A nanobody against a molybdopterin synthase sulfur carrier subunit

The starting design was a 115-residue nanobody lying against the strands and adjoining loops of its target, the molybdopterin synthase sulfur carrier subunit from Acidobacteriota. All structures and outcomes here were computed, not measured at the bench.

Target sequence: MSVTVFLSGHLKTFSNGDLEVPVVGEFANVGEALDSLWKIHPALRDRVLNEQGEIRTHVNIFAGTDDVKRLKGLQTRIDPGIELHIFNAVSGG

Starting nanobody: QLQLVESGGGLVQAGGSMRLSCAASRNIAFYLMGWHRQAPGKQRELVAKILLRSTYYADSVKGRFTISRDNTKNTVYLQMNSLKVEDTAVYYCAAKDVGRGQSYWGQGTQVTVSS

Predicted starting complex, target first:
Amino acid sequence: MSVTVFLSGHLKTFSNGDLEVPVVGEFANVGEALDSLWKIHPALRDRVLNEQGEIRTHVNIFAGTDDVKRLKGLQTRIDPGIELHIFNAVSGG
Amino acid sequence: QLQLVESGGGLVQAGGSMRLSCAASRNIAFYLMGWHRQAPGKQRELVAKILLRSTYYADSVKGRFTISRDNTKNTVYLQMNSLKVEDTAVYYCAAKDVGRGQSYWGQGTQVTVSS
Repeated sequence: MSVTVFLSGHLKTFSNGDLEVPVVGEFANVGEALDSLWKIHPALRDRVLNEQGEIRTHVNIFAGTDDVKRLKGLQTRIDPGIELHIFNAVSGG
Repeated sequence: QLQLVESGGGLVQAGGSMRLSCAASRNIAFYLMGWHRQAPGKQRELVAKILLRSTYYADSVKGRFTISRDNTKNTVYLQMNSLKVEDTAVYYCAAKDVGRGQSYWGQGTQVTVSS
């Protein structure tokens, strides 16, 4: 299956300029798709996850239109062809 | 800080079409934008939402309503086709800051569908 990961522009330098990254594999959840993403762009991991493997407080990941922090986090199930959106918020309301 | 102004509501015959607009006071690129509605005596319900290229629709409107946005105009639209009397409600534009979770709401626009 293929999952497309969209990255906010703040993450551009950690993905060698790629803001749209397809990952291919069989993924039960968000965490598994991200494990494949780290293999493509290892520098992204520490920008997205803390040392405990949790999503950082200033980072949000959307599975489609749903923030995974309001679901099961990295254990959130995903379907083939879903878009993941990773936002690194440098400002907010 | 973020202000949302809805427009385009009014009276329409069942089976007709209507387009709602929501103008935002600043850039909406980092916002989950959506439309909610509240009929008299009912709880407010999510109608549709959009984030980047991803959309969601409530089952009651899927296939009839289309959410879209124009980031150059800081505007979100709700195209409503094949309207039913049960679509009668006050429609609210909503924005959620994807990083902080702060929500902002417009004052609403009345949509009345007559048979």

The binder's F30 in CDR1 touched target F87, while L51 in CDR2 and V98 in CDR3 rested on target F62 and F87. Elsewhere in CDR2, K49 lay against target T65 and formed a salt bridge with D66, L52 covered target F6 and H85, and R53 touched target F6 and paired with E83. Binder S54 sat against target G64, hydrogen bonded to E83 and H85. Each candidate was made from, and compared with, the best design so far, called the reference.

The predicted binding verdict on V98I in the binder was no real change. Isoleucine kept valine's contacts with target F62 and F87 and also reached N60, but the extra reach brought no advantage, and valine stayed.

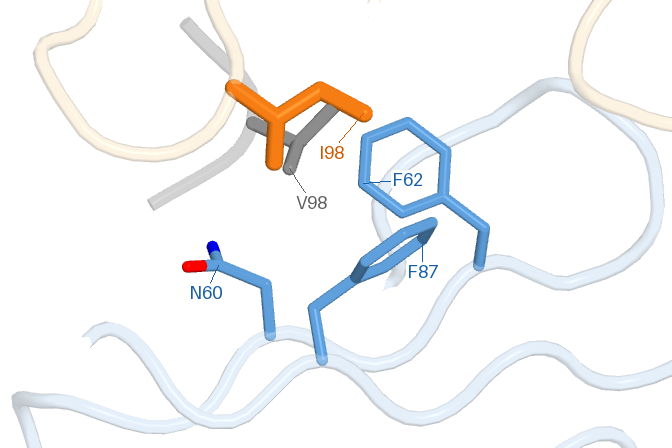
V98I near target N60, F62 and F87, with the old side chain gray, the new one orange and target residues blue. Each close-up shows one of several predicted models, with close polar atoms joined by dashes; the text counts only contacts that most of the models share.

Benchmarked against the reference, the Y104L candidate ranked about equally for predicted binding. Neither residue made a steady target contact from this CDR3 position, which probably explains the indifference.

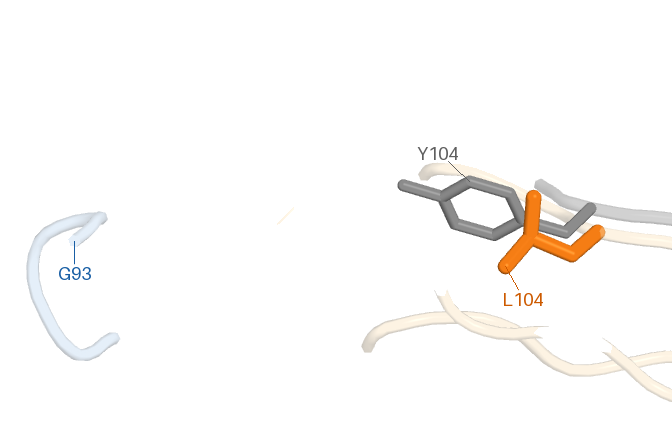
Y104L, shown with target G93.

Within the binder, the L52R mutation increased predicted affinity. Arginine still lay on target F6 and H85 and added a salt bridge to E20. Its long aliphatic stem can pack much as leucine does while carrying a positive charge toward nearby acids. This candidate became the reference.

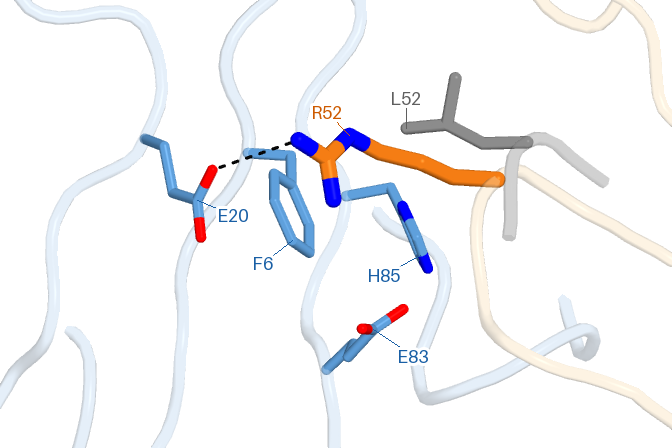
L52R among target F6, E20, E83 and H85.

For L51Y, the verdict was much worse predicted binding. Leucine had nestled against target F62, H85 and F87, whereas the tyrosine candidate could not be placed reliably. That aromatic patch probably leaves too little room for a rigid ring with a polar tip.

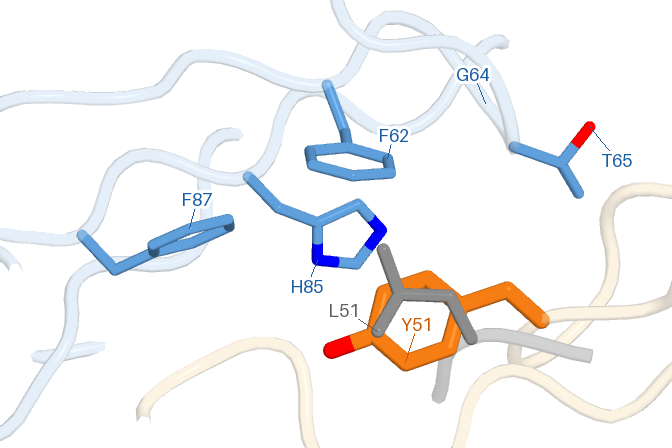
L51Y with target F62, H85 and F87.

Set against the reference, G99E ranked about level for predicted binding. The CDR3 glycine had only grazed target N60 and A89. Glutamate hydrogen bonded to target S8, lay against F87 and N88, and made a main-chain hydrogen bond with V90. The added contacts did not translate into a better ranking, so glycine stayed.

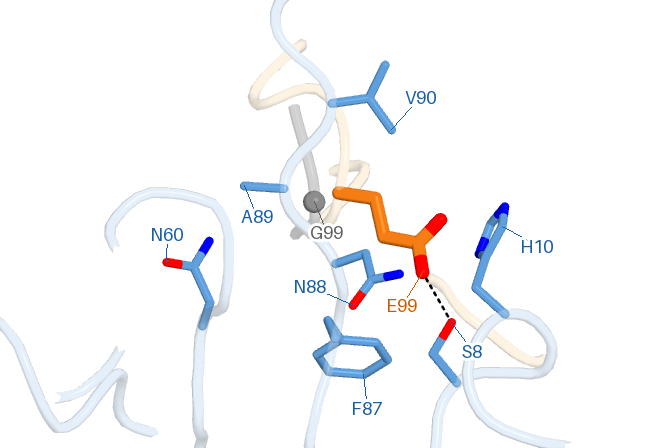
G99E near target S8, F87, N88 and V90.

The binder's K96E mutation left modelled affinity essentially unaltered. Lysine had put a positive charge near target R70; glutamate only brushed that arginine, while binder V98 gained contact with target N60. Relieving the apparent repulsion brought no benefit, and the mutation was dropped.

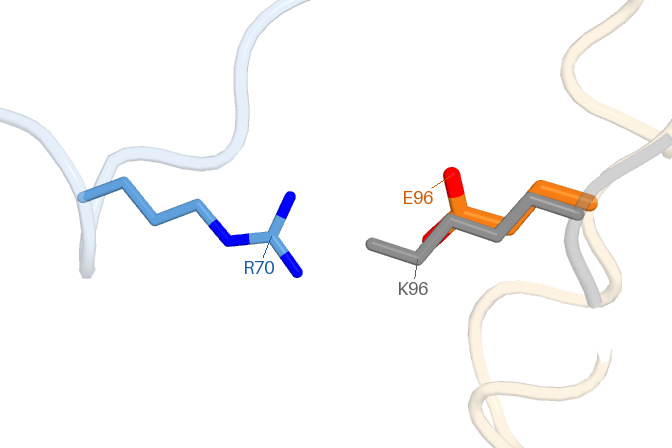
K96E beside target R70.

The computed verdict on S54L was far poorer binding. Serine had fitted against target G64 with hydrogen bonds to E83 and H85, and with leucine no dependable binding arrangement emerged. A bulky hydrocarbon side chain cannot replace a hydroxyl's bonds and may also crowd the site.

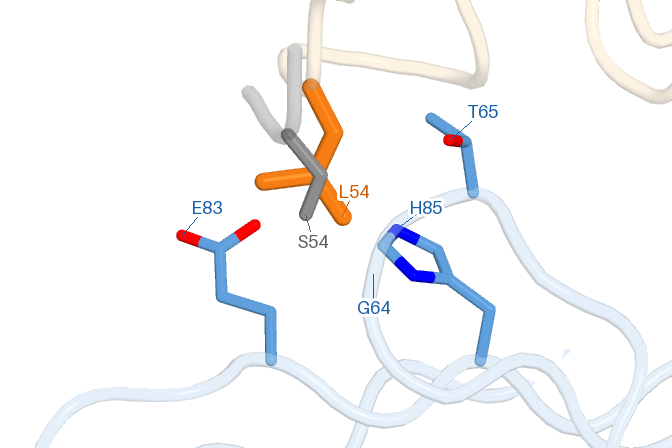
S54L with target G64, T65, E83 and H85.

Compared with the reference, S54N ranked far lower for predicted binding. Asparagine touched target G64 and E83 but lost serine's hydrogen bonds, and a new backbone hydrogen bond between binder V98 and target N60 did not compensate. Polarity alone was apparently insufficient without serine's short reach.

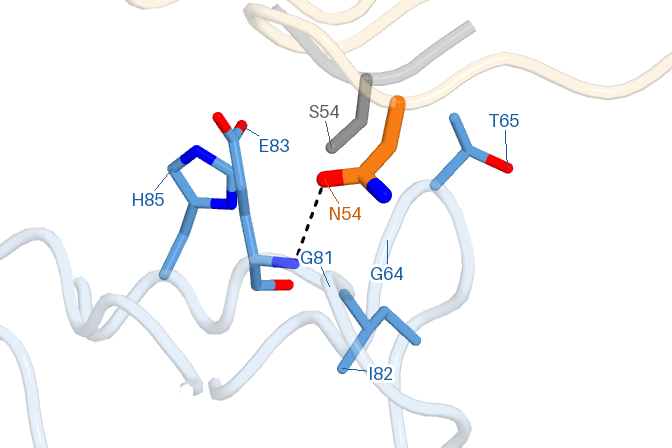
S54N near target G64, E83 and H85.

In the binder, S54R sharply decreased expected affinity. No trustworthy pose replaced the serine's hydrogen-bonded fit, even though arginine could in principle pair with target E83. With hydrophobic, polar and charged replacements all faring badly, size seemed the likely constraint.

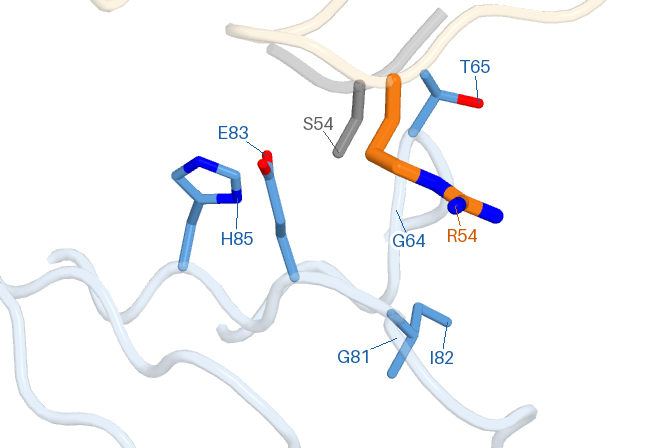
S54R beside target G64, E83 and H85.

For S103D, the verdict was improved predicted binding. Neither residue contacted the target steadily, but elsewhere in CDR3, V98 now met target N60 and R100 met target V90. Aspartate may have influenced the loop's conformation, though direct contacts do not explain the gain. S103D joined L52R in the reference.

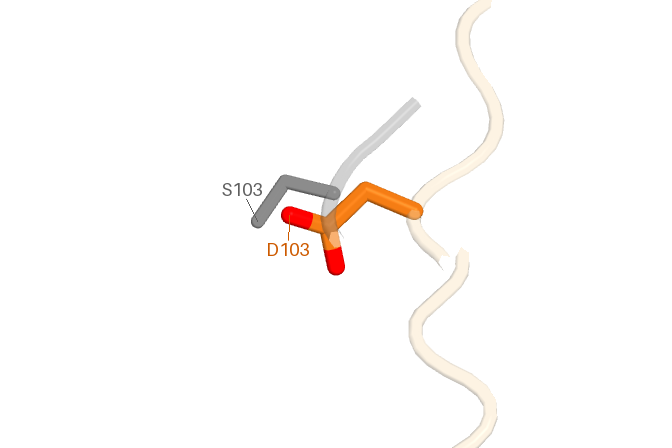
S103D, with no target residue close enough to be drawn.

Benchmarked against this new reference, G99E ranked higher for predicted binding. Glycine already made the main-chain hydrogen bond with target V90. Glutamate kept it, packed against target F87 and N88, and hydrogen bonded to S8 and the N88 backbone, while binder V98 lost touch with target N60. The same mutation had been neutral without S103D, so the aspartate may have helped position the loop to use it. G99E was carried forward.

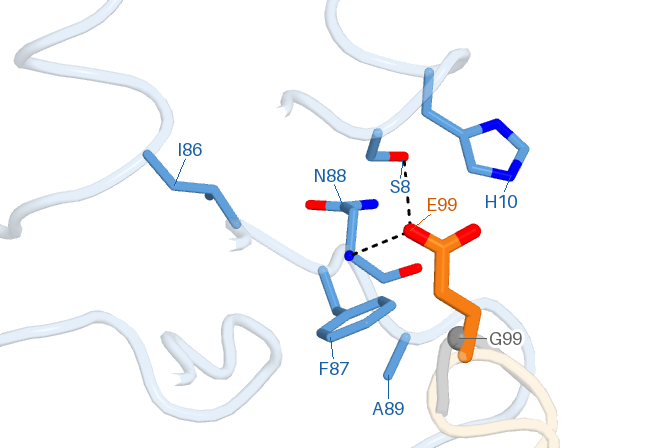
G99E with target S8, H10, F87 and N88.

Within the binder, R53K made little difference to predicted affinity. Lysine kept the backbone hydrogen bond to target E83 but lost the salt bridge, suggesting that this charge pair contributed little. Arginine stayed.

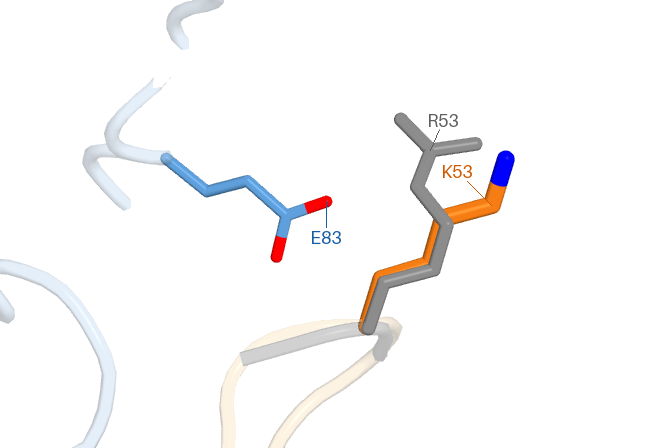
R53K beside target E83.

The modelled verdict on L32A was much weaker binding. This CDR1 leucine had leaned on target T65, and alanine made no steady contact. Binder K49 also lost its hydrogen bond to the target's T65 backbone, and binder E99 lost target S8 and F87. Although other contacts appeared, the scattered losses suggest that leucine helped seat the whole interface.

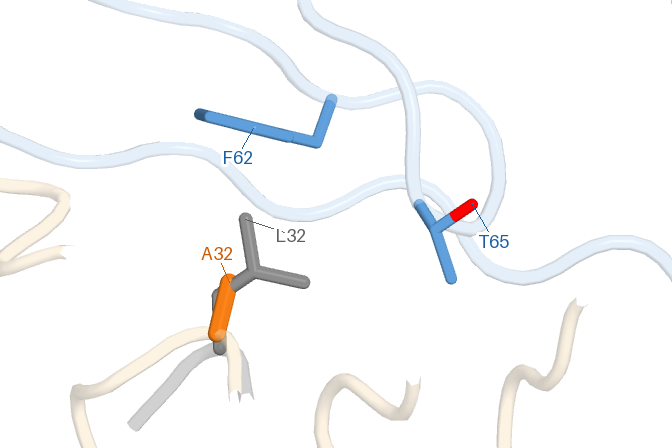
L32A near target F62 and T65.

Against the reference, V98P ranked lower for predicted binding. Proline touched target F62 and F87 just as valine had, so the contacts do not explain the drop. Its constrained backbone may have suited CDR3 less well.

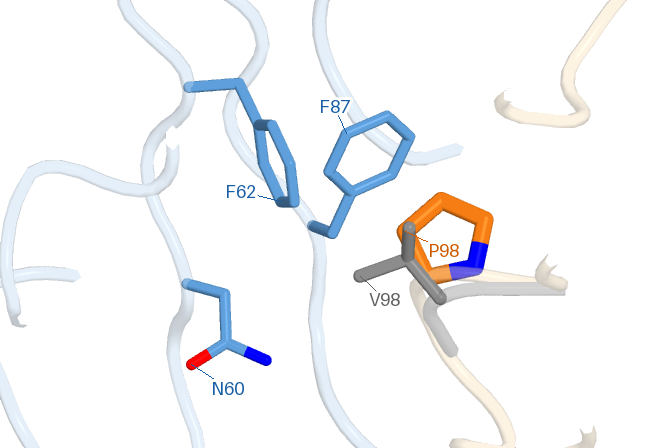
V98P with target N60, F62 and F87.

The binder's R52L reversion greatly decreased predicted affinity. Both residues covered target F6 and H85, and arginine's earlier salt bridge to E20 was absent from this reference, so that bridge cannot be the whole explanation. With leucine, binder R53 gained target F6 and E20 but lost its backbone bond to E83, and binder E99 lost target F87 and its bond to the N88 backbone. Arginine perhaps supported a better overall seating.

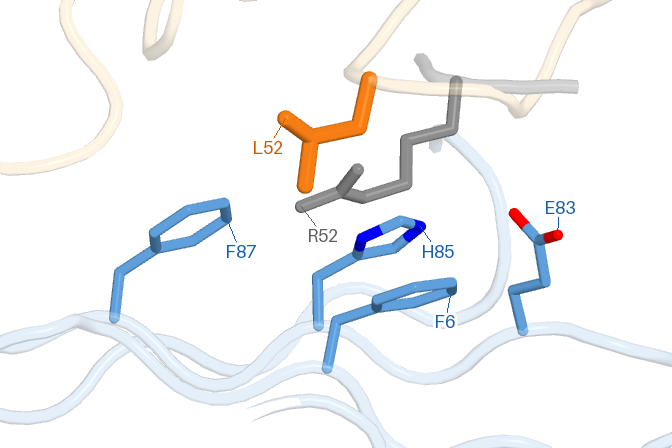
R52L among target F6, E83, H85 and F87.

On V98L, the verdict was a large loss of predicted binding. Leucine retained target F62 and F87 and added a backbone hydrogen bond to N60, but the binder's neighboring E99 lost its hold on target N88. Since isoleucine had been tolerated, albeit in the starting design, branching close to the backbone may matter here.

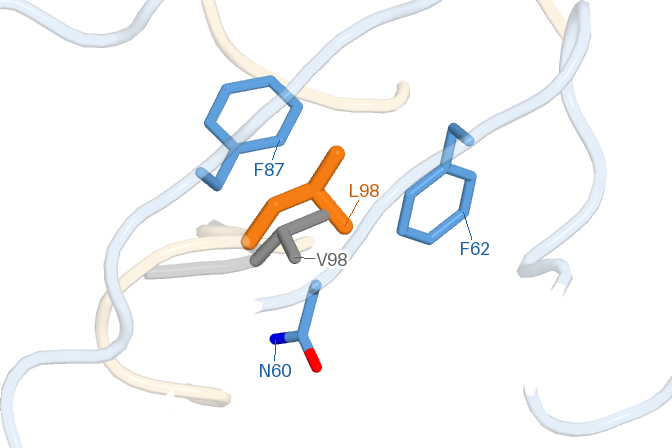
V98L near target N60, F62 and F87.

Relative to the reference, L32R ranked far lower for predicted binding. Arginine still touched target T65 and hydrogen bonded to its backbone, but binder K49 lost its own bond there. Binder S54 and E99 also lost backbone hydrogen bonds with target E83 and N88, respectively. The new contacts seem to have come at the expense of more useful ones.

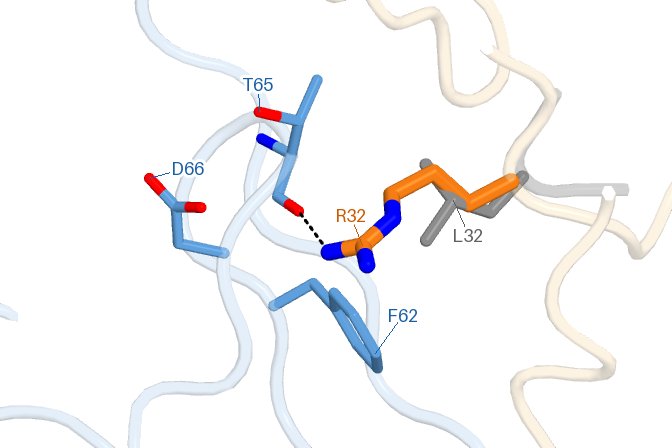
R32 replacing leucine in L32R, with target F62, T65 and D66.

In the binder, R53Y left expected affinity about the same. Tyrosine traded the salt bridge with target E83 for packing against it and preserved the backbone hydrogen bond. As with lysine, the main chain seemed to matter more than the side chain, and the reference stood.

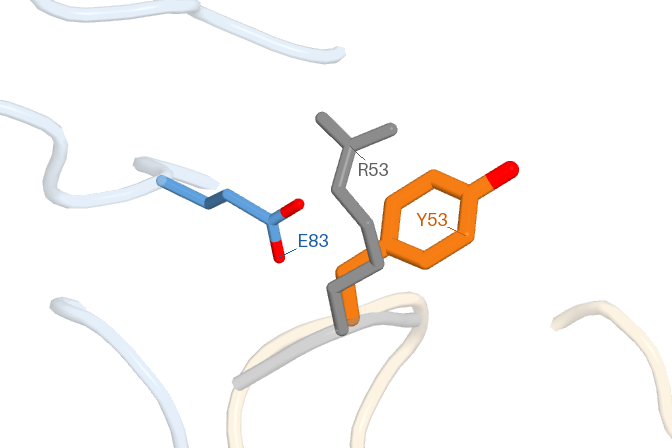
R53Y beside target E83.

The predicted binding verdict on E99L was a decline. Leucine kept contact with target F87 but gave up S8, N88 and V90. Binder R53 and S54 lost hydrogen bonds to target E83, and new CDR2 salt bridges did not make up the difference. Glutamate's value therefore probably lay in polar bonding as well as packing.

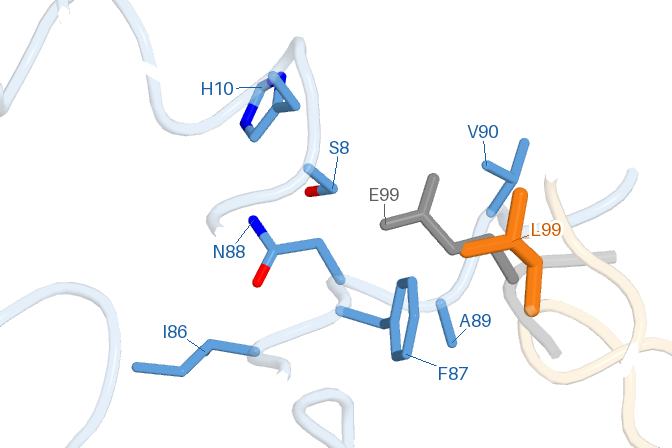
E99L near target S8, F87, N88 and V90.

The best design overall carried L52R/G99E/S103D and ranked far above the start for predicted binding.

Final nanobody: QLQLVESGGGLVQAGGSMRLSCAASRNIAFYLMGWHRQAPGKQRELVAKILRRSTYYADSVKGRFTISRDNTKNTVYLQMNSLKVEDTAVYYCAAKDVERGQDYWGQGTQVTVSS

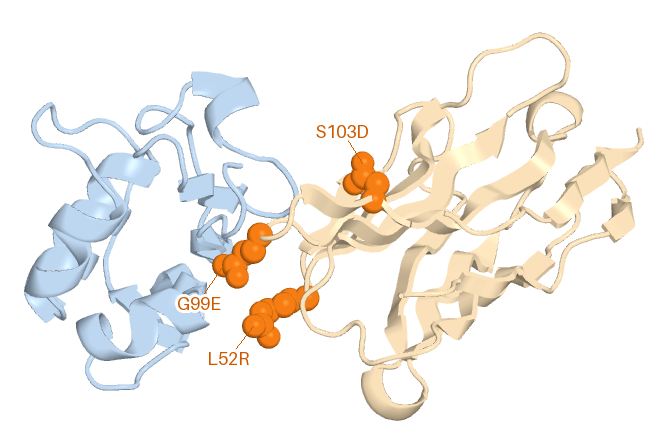
The whole final complex, target pale blue and binder pale orange, with the L52R/G99E/S103D side chains as orange spheres.

For this target, the predictions favor compact aliphatic side chains on the F62 and F87 patch: leucine at binder position 51 and valine, or perhaps isoleucine, at 98. Around that core they favor binder L32 against target T65, arginine at 52 over target F6 and H85, and a small serine at 54 bonding to target E83. Binder K49 engages target T65 and D66, though it was never varied. In CDR3 they favor glutamate at 99, reaching target S8 and N88, when accompanied by aspartate at 103 outside the contact surface.

Binder positions 53, 96 and 104 tolerated the replacements tried. The predictions argue against enlarging S54, putting tyrosine at 51, alanine or arginine at 32, leucine or proline at 98, or leucine at 52 or 99. They favor keeping the close packing and hydrogen bonds intact over simply adding contacts or salt bridges.